# Recognizing ribosomal protein bS16 with a helical minibinder

The site considered here on bS16, a protein of the bacterial small ribosomal subunit, poses a problem of mixed chemistry. Leucine, proline and aromatic side chains offer a surface to bury, but they share it with arginines and lysines that are normally well solvated. A partner must cover the nonpolar groups while compensating any polar group that it takes out of water.

The target sequence is: MSVRVRLKRLGKKKSPFYRVVVANSRAPRDGKTIEEIGIYDPQQDPVLFEVKKDRVEHWISVGAELSDPIQRLLGNAGIVPKKERKSTNQGVARKDIKEKSEN

The starting binder, a helical protein of 89 residues, is: SEEEENLEEILLIMIIIELYVQKGKKPSKSQVRLDIRELEERARKAKSRKIRRIIYKFIRALRKYLRTGVLSERIRRLVKEFFEELRAQ

A model of the two together, with the target as the first chain:
Amino acid sequence: MSVRVRLKRLGKKKSPFYRVVVANSRAPRDGKTIEEIGIYDPQQDPVLFEVKKDRVEHWISVGAELSDPIQRLLGNAGIVPKKERKSTNQGVARKDIKEKSEN
Amino acid sequence: SEEEENLEEILLIMIIIELYVQKGKKPSKSQVRLDIRELEERARKAKSRKIRRIIYKFIRALRKYLRTGVLSERIRRLVKEFFEELRAQ
Repeated sequence: MSVRVRLKRLGKKKSPFYRVVVANSRAPRDGKTIEEIGIYDPQQDPVLFEVKKDRVEHWISVGAELSDPIQRLLGNAGIVPKKERKSTNQGVARKDIKEKSEN
Repeated sequence: SEEEENLEEILLIMIIIELYVQKGKKPSKSQVRLDIRELEERARKAKSRKIRRIIYKFIRALRKYLRTGVLSERIRRLVKEFFEELRAQ
């Protein structure tokens, strides 16, 4: 069984907002969720986007899937490391900086 | 529905860019080019003219970013317009 982090729309049709949730990968988009771990509310200024960092880290540690858009979103918010997803940048090697200053 | 899924994917892209604006960060231009292409395709599938107009305005703001390197605050207003139009649907 796999789980994933995604947005789930909540609220009424005329006052929607979104939760960042963990759900079974097989569950329908509007179906049951395992845990609500954040919120997106664009009606606020500044926009409210919050996630519980410790809960995100927990679910990642047990194998939760992050789709590319979700990983971009969490990386932009500083919750997870940014994913290198550009195929043209796939081979950009970070120079290995093996120092000789171990003394 | 297909329409809701399409609009949700558009919204995810818009949120990502909005957060860059809010944090004063710059997304990579290669990713923005990919985002523009996807937004164009999804805009053609959107059923509402008002929704399509907002998406095309958003695309124009991204194209301006590609030319100038400046990510406009107008993007935040466009995301609000998109969200408000979604509420009206």

Every statement about binding here derives from a predicted interface score, and the structures, too, are computed rather than measured. Each mutant is made from, and compared with, the template, meaning the best design up to that point.

## E18A

Binder E18, in helix 1, hydrogen-bonds to target Y40 and lies against target V47. Shortening it to alanine is predicted to be damaging. The mutant cannot be placed reliably on the target, so its contacts are unknown, but a methyl group cannot accept a hydrogen bond, and that loss is a likely cause. The template keeps E18.

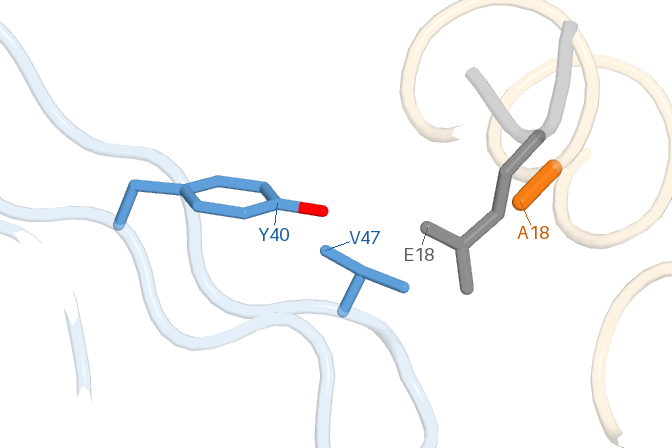
E18A beside target Y40 and V47, with the old side chain in gray, the new one in orange and target residues in blue. These views use one predicted model apiece and draw its polar contacts as dashes; the text follows the consensus of the predictions, so the two can differ.

## L11I and D35F

Binder L11, in helix 1, rests on target Y18, while D35, in helix 2, forms a salt bridge with target R72. Together, L11I and D35F are computed to be unfavorable, and neither is kept. No dependable binding geometry emerges. One substitution moves a branch point toward the backbone and the other removes a charge, and this mutant cannot separate their effects.

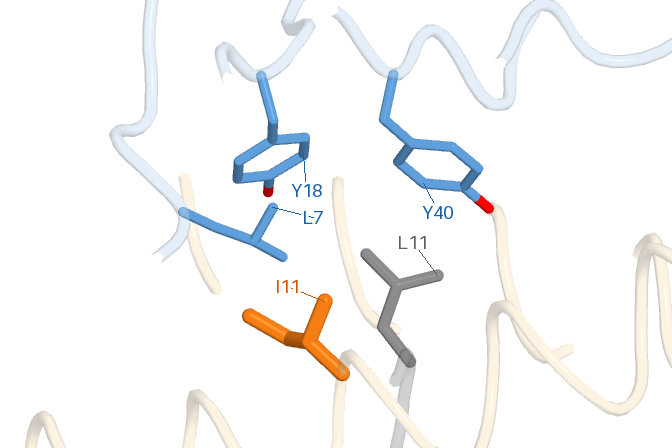
L11I with target L7, Y18 and Y40.

## D35F

Here D35F is made alone, replacing the carboxylate that pairs with target R72 by a phenyl ring. The mutant is inferior by the score and is set aside. Its placement is again uncertain, and the missing ion pair is a plausible cause. Since D35F is enough to lower the ranking, the effect of L11I remains unknown.

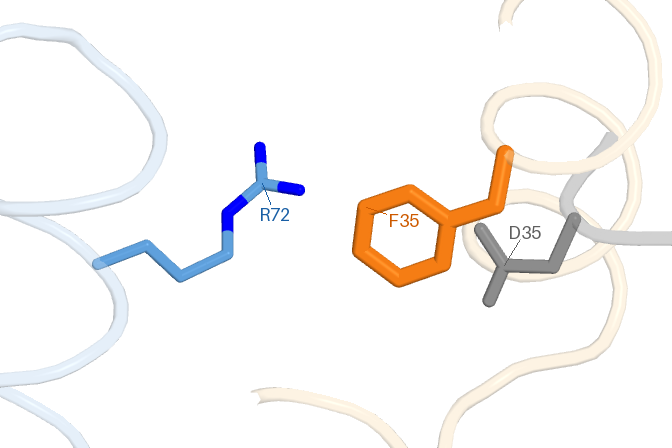
D35F with target R72.

## Q22S

Binder Q22, late in helix 1, contacts target P46 and V47 and hydrogen-bonds to the V47 backbone. Serine in its place is predicted to be neutral. S22 retains only the contact with V47, without the hydrogen bond, which suggests that this bond offers little over hydration by water. The template is unchanged.

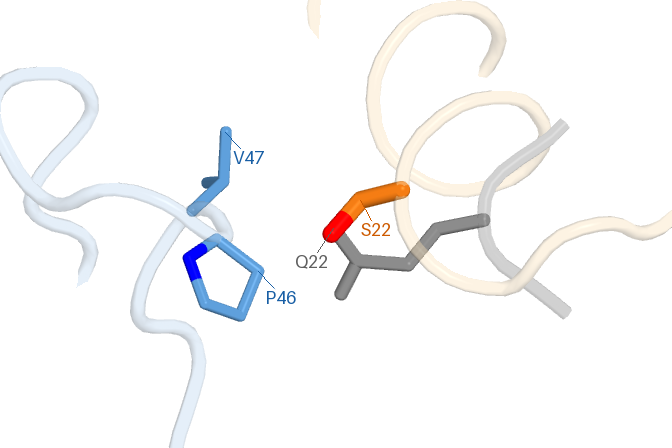
Q22S with target P46 and V47.

## L19G and K25Y

This mutant combines L19G, at a helix 1 leucine that meets target F49, with K25Y, at a loop lysine lacking any lasting target contact. The pair is predicted to be deleterious and is dropped. The modelled complex is too uncertain to interpret. Glycine both removes a nonpolar side chain and tends to loosen a helix, although a cost from the tyrosine cannot be excluded.

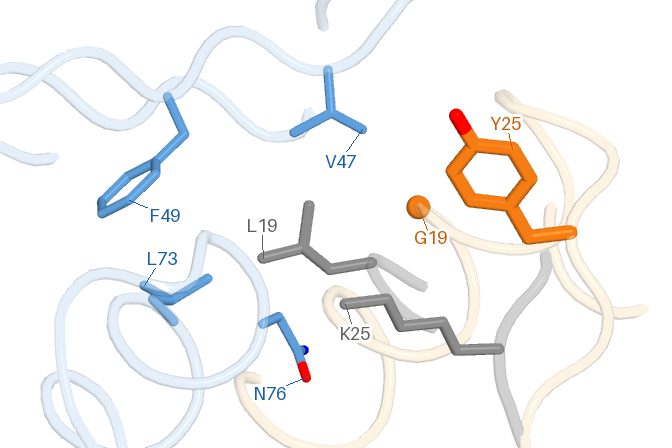
L19G and K25Y with target V47, F49, L73 and N76.

## E8I and D35Y

Binder E8, in helix 1, lies along target R29 and pairs with its charge, much as binder D35 pairs with target R72. The combination of E8I and D35Y is computed to be unfavorable, so both acids stay. No trustworthy arrangement is found for the mutant. Leaving the arginines without these counterions is a reasonable explanation, with each substitution's share unresolved.

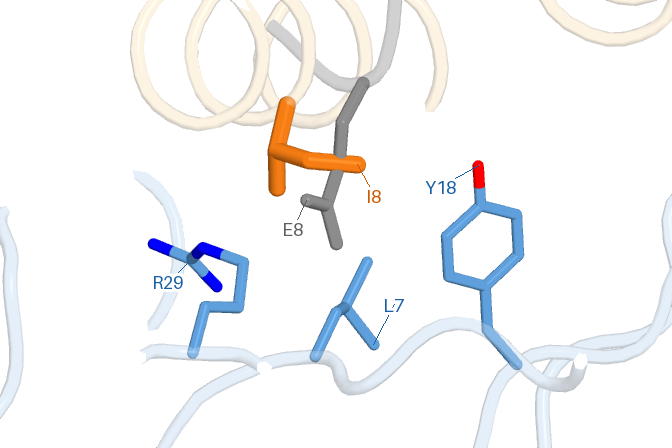
E8I with target L7, Y18 and R29.

## E4D and R87A

Binder E4, early in helix 1, forms a salt bridge with target R29 but sits near the like charge of target D30. Binder R87, in helix 4, touches target P16. Making E4D and R87A together is predicted to be advantageous, and this mutant becomes the template.

D4 keeps the salt bridge and now also lies against R29, with no close approach to D30, while A87 still reaches P16. The shorter acid may relieve repulsion, and removing an arginine may suit a lysine-rich stretch of the target. Neither substitution can be credited alone.

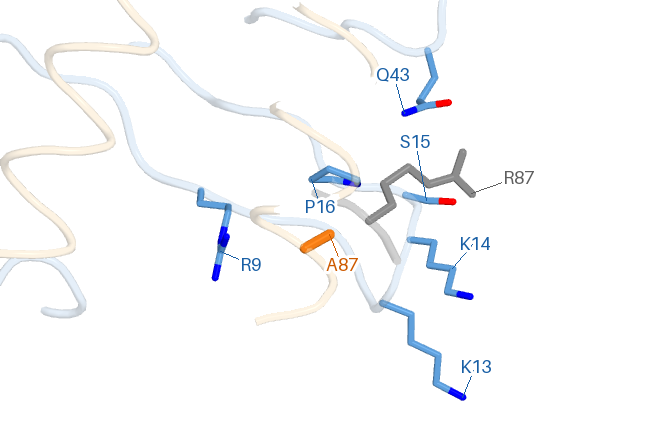
R87A with target R9, K13, K14, S15, P16 and Q43.

## D35L

In the new template, D35L exchanges the binder's partner for target R72 for a nonpolar side chain of similar shape. The substitution is predicted to be damaging and is not retained. L35 finds no stable contact, and the binder shifts: its I16 leaves target P69 and R72, while its E9 gains a salt bridge with target R4. The aspartate may therefore help hold the whole interface in register.

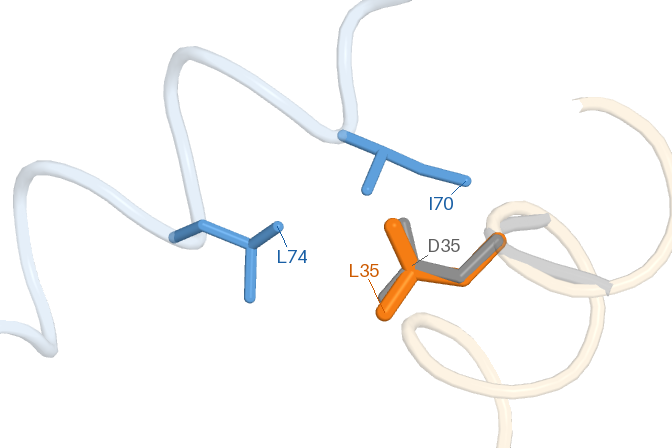
D35L with target I70 and L74, the old binder superimposed on the new pose.

## I15S

Binder I15, in the middle of helix 1, sits against target Y40. With serine here the mutant is inferior by the score, and isoleucine stays. The binder moves so that S15 meets target R72 and L73, while binder L12 loses target L7 and binder I16 loses target P69 and L73. A small polar group probably fills this nonpolar space too poorly to keep the helix seated.

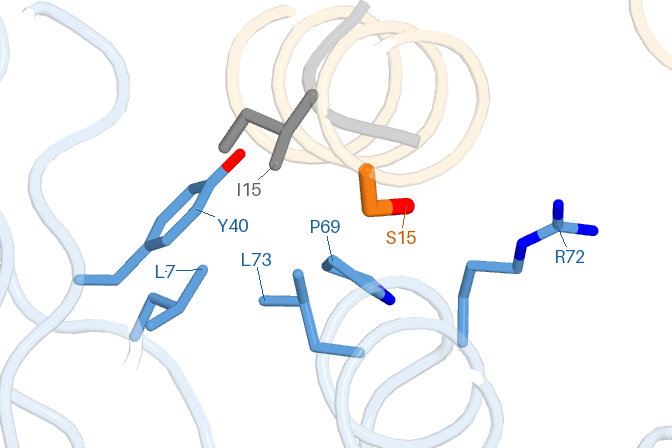
I15S with target L7, Y40, P69, R72 and L73.

## L86R

Binder L86, in helix 4, hydrogen-bonds through its backbone to target R9. Arginine at this position is predicted to be tolerated, ranking about level with the template, which stands. R86 gains a hydrogen bond to target Y18 but brings positive charge near R9, and binder Y20 loses its hydrogen bond to target N76. These effects may roughly cancel.

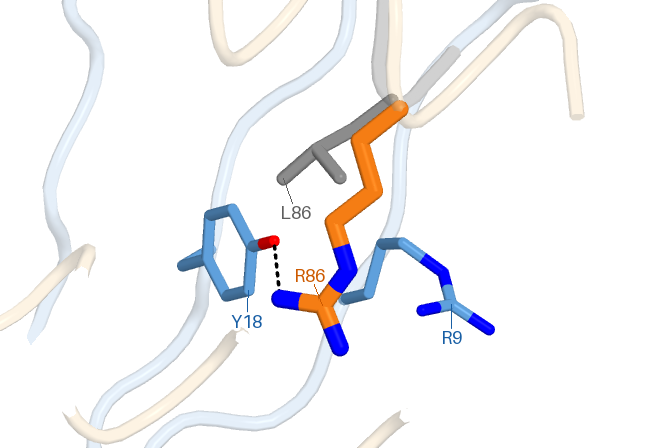
L86R with target R9 and Y18.

## I16M

The branched side chain of binder I16, in helix 1, fits against P69, R72 and L73 on a target helix. Its replacement by methionine is computed to be unfavorable and is discarded. M16 keeps R72 and L73 but loses P69, although binder I15 picks up target L73. The compact isoleucine probably matches this surface better than a longer, more flexible chain.

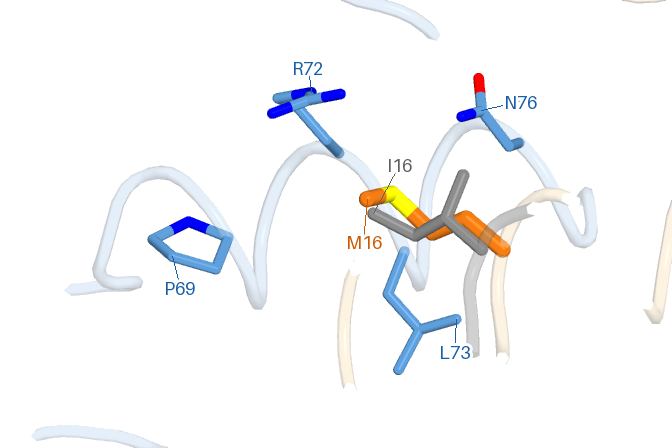
I16M with target P69, R72, L73 and N76.

## Q31E

Binder Q31 lies against target R72, one turn from D35 in binder helix 2. Q31E, which adds a negative charge with little change of shape, is predicted to be beneficial and enters the template. The backbone of E31 hydrogen-bonds to target R85, and binder D35 gains a salt bridge to that same arginine. A more acidic helix face plausibly draws in this basic target loop.

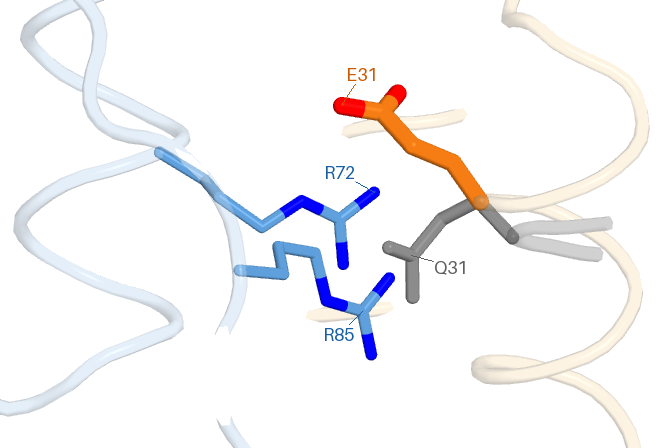
Q31E with target R72 and R85.

## F83P

Binder F83, toward the end of helix 4, contacts target Y18 and P42. The proline mutant is far superior by the score and becomes the template. P83 keeps Y18 and gives up P42, while binder A87 gains target K13. These modest changes do not explain so large an effect. Proline usually disrupts a helix, and here it might reshape the binder's end to fit the target more closely.

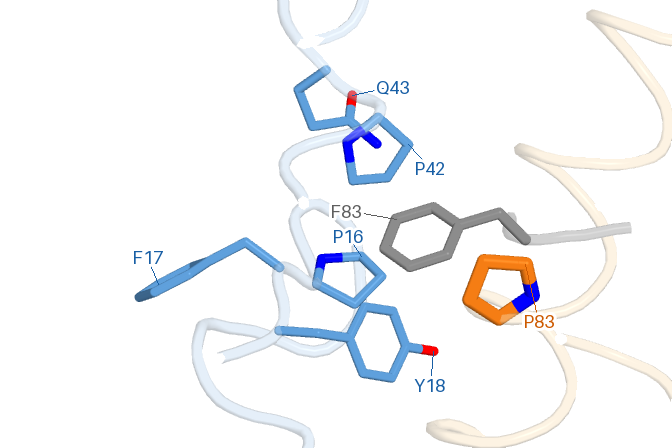
F83P with target P16, F17, Y18, P42 and Q43.

## D35E

Binder D35 now bridges target R72 and R85. D35E preserves its charge and adds a methylene group. The substitution is predicted to be deleterious, and aspartate remains. E35 pairs with R72 alone, and binder L34 moves from R85 to R72, which also gains a salt bridge from binder E38. Charge is apparently insufficient: the shorter side chain seems to position the carboxylate where both arginines can reach it.

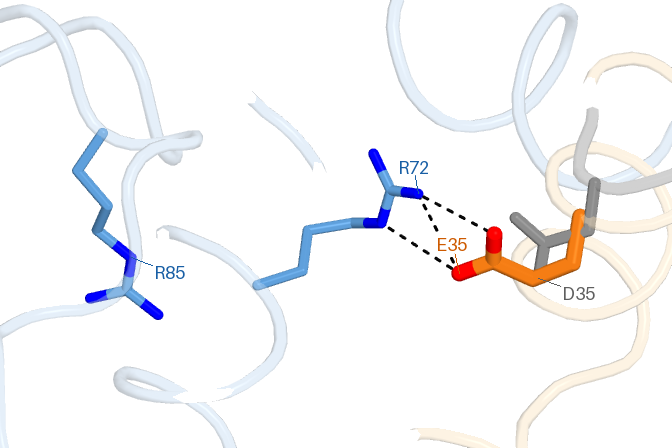
D35E with target R72 and R85.

## D4E and K23P

D4E restores the longer acid at the binder position that pairs with target R29, and K23P replaces a lysine at the end of helix 1 that only grazes target N76. Together they are computed to be strongly unfavorable, and neither is carried forward.

E4 keeps the contacts with R29, but the binder slides: its E8 and L12 leave target L7 for target P69 and D68, respectively. Distortion of helix 1 by proline is a plausible cause, though the two substitutions are not tested separately.

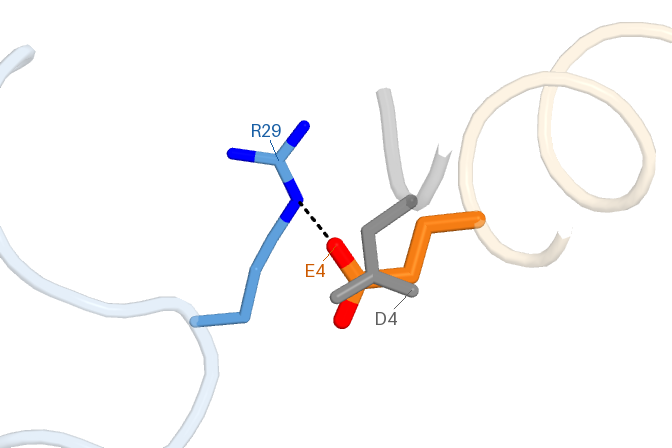
D4E with target R29.

## L34F

Binder L34, in helix 2, nestles against R85 and S87 in a target loop. Enlarging it to phenylalanine is predicted to be severely damaging, so the template keeps leucine. F34 makes no persistent target contact, and binder D35 loses its salt bridge to R85, despite gains between binder Y20 and target N76 and between binder E31 and target R72. The rigid ring may keep the loop from settling against helix 2.

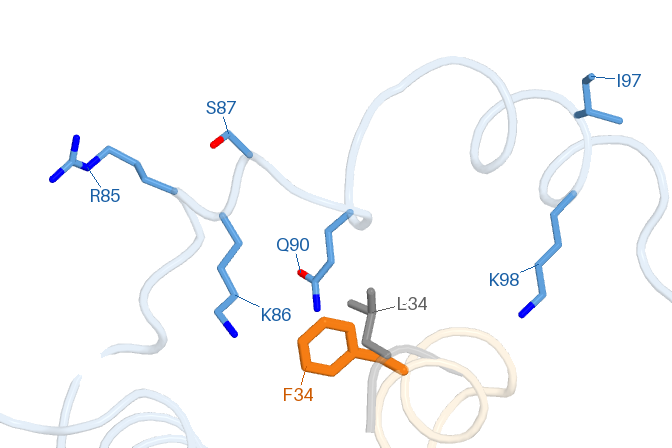
L34F with target R85, K86, S87, Q90, I97 and K98.

## K23T

K23T puts threonine at the helix 1 position that lightly brushes target N76. This mutant is inferior by the score and is not adopted. T23 has no regular partner, binder Y20 gains a hydrogen bond to N76, and the distant binder E8 loses its bond to the backbone of target L7. The local contacts offer little explanation, but threonine, like proline, is a poorer helix former than lysine.

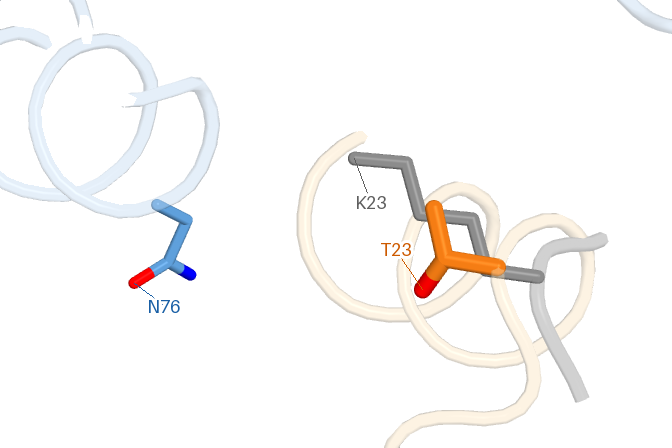
K23T with target N76.

## I17Y

Binder I17 lies in helix 1 without consistently touching the target. Tyrosine here is predicted to be neutral, leaving the template as it is. Y17 just reaches target R72, and binder Y20 gains a hydrogen bond to target N76. Such peripheral contacts probably bury too little surface to matter.

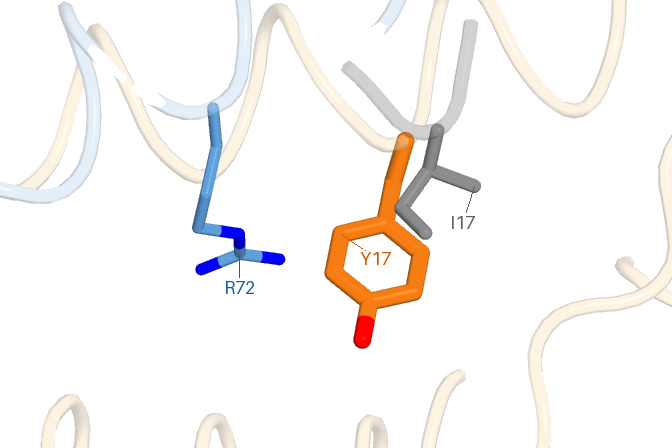
I17Y with target R72.

## Y20A

Binder Y20, in helix 1, makes only marginal contact with target N76 in this template. Truncation to alanine is predicted to be tolerated, with no clear gain, and tyrosine is retained. A20 has no sustained target contact, which suggests that the ring contributes little to recognition.

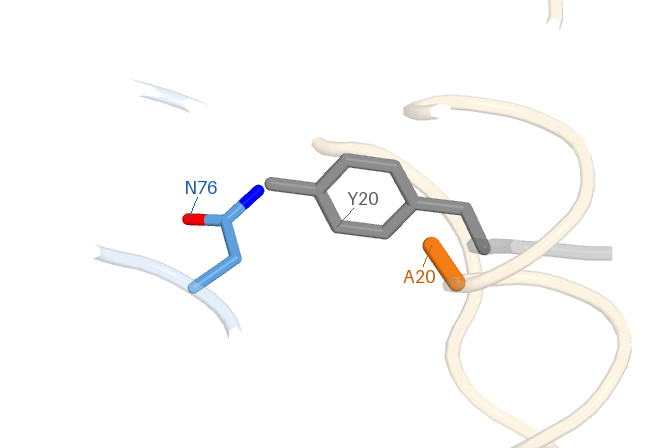
Y20A with target N76.

## The highest-ranked design

The best design in the series carries E4D, Q31E, F83P and R87A. It is far superior to the starting binder by the score, and its interface is predicted with confidence.

Its sequence is: SEEDENLEEILLIMIIIELYVQKGKKPSKSEVRLDIRELEERARKAKSRKIRRIIYKFIRALRKYLRTGVLSERIRRLVKEFPEELAAQ

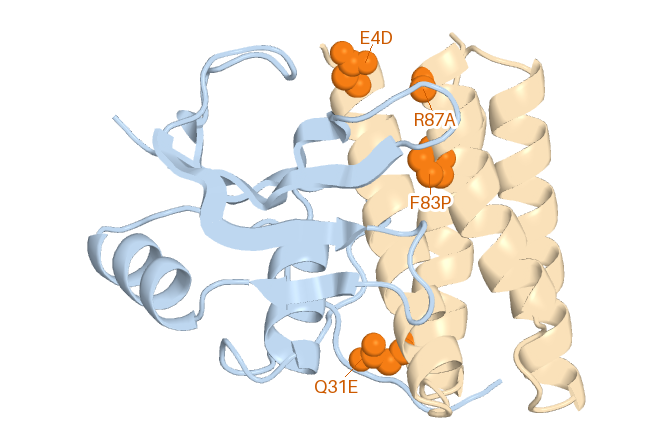
The whole final complex, with the target in pale blue, the binder in pale orange and side chains that differ from the start as orange spheres.

## What bS16 asks of a binder

The predictions favor a nonpolar face on helix 1, with binder L11, L12, I15, I16 and L19 covering target L7, Y18, Y40, F49, P69, I70 and L73. Isoleucine is preferred to serine at position 15 and to methionine at 16. Acids border this face: binder D4 pairs with target R29, binder E8 with target R6 and the L7 backbone, and binder E18 hydrogen-bonds to target Y40.

On helix 2, the favored arrangement is E31, L34 and D35, which together engage target R72 and R85. Shape appears to matter alongside charge, since aspartate at 35 outranks even glutamate, and leucine at 34 far outranks phenylalanine. On helix 4, the predictions favor proline at 83 against target Y18, while alanine at 87 is supported only jointly with D4.

Binder positions 17, 20, 22 and 86 accept the substitutions tried with little computed effect. The changes to avoid, by these predictions, are nonpolar replacements for the acids at 18 and 35, aromatic bulk at 34, and probably residues that weaken helix 1.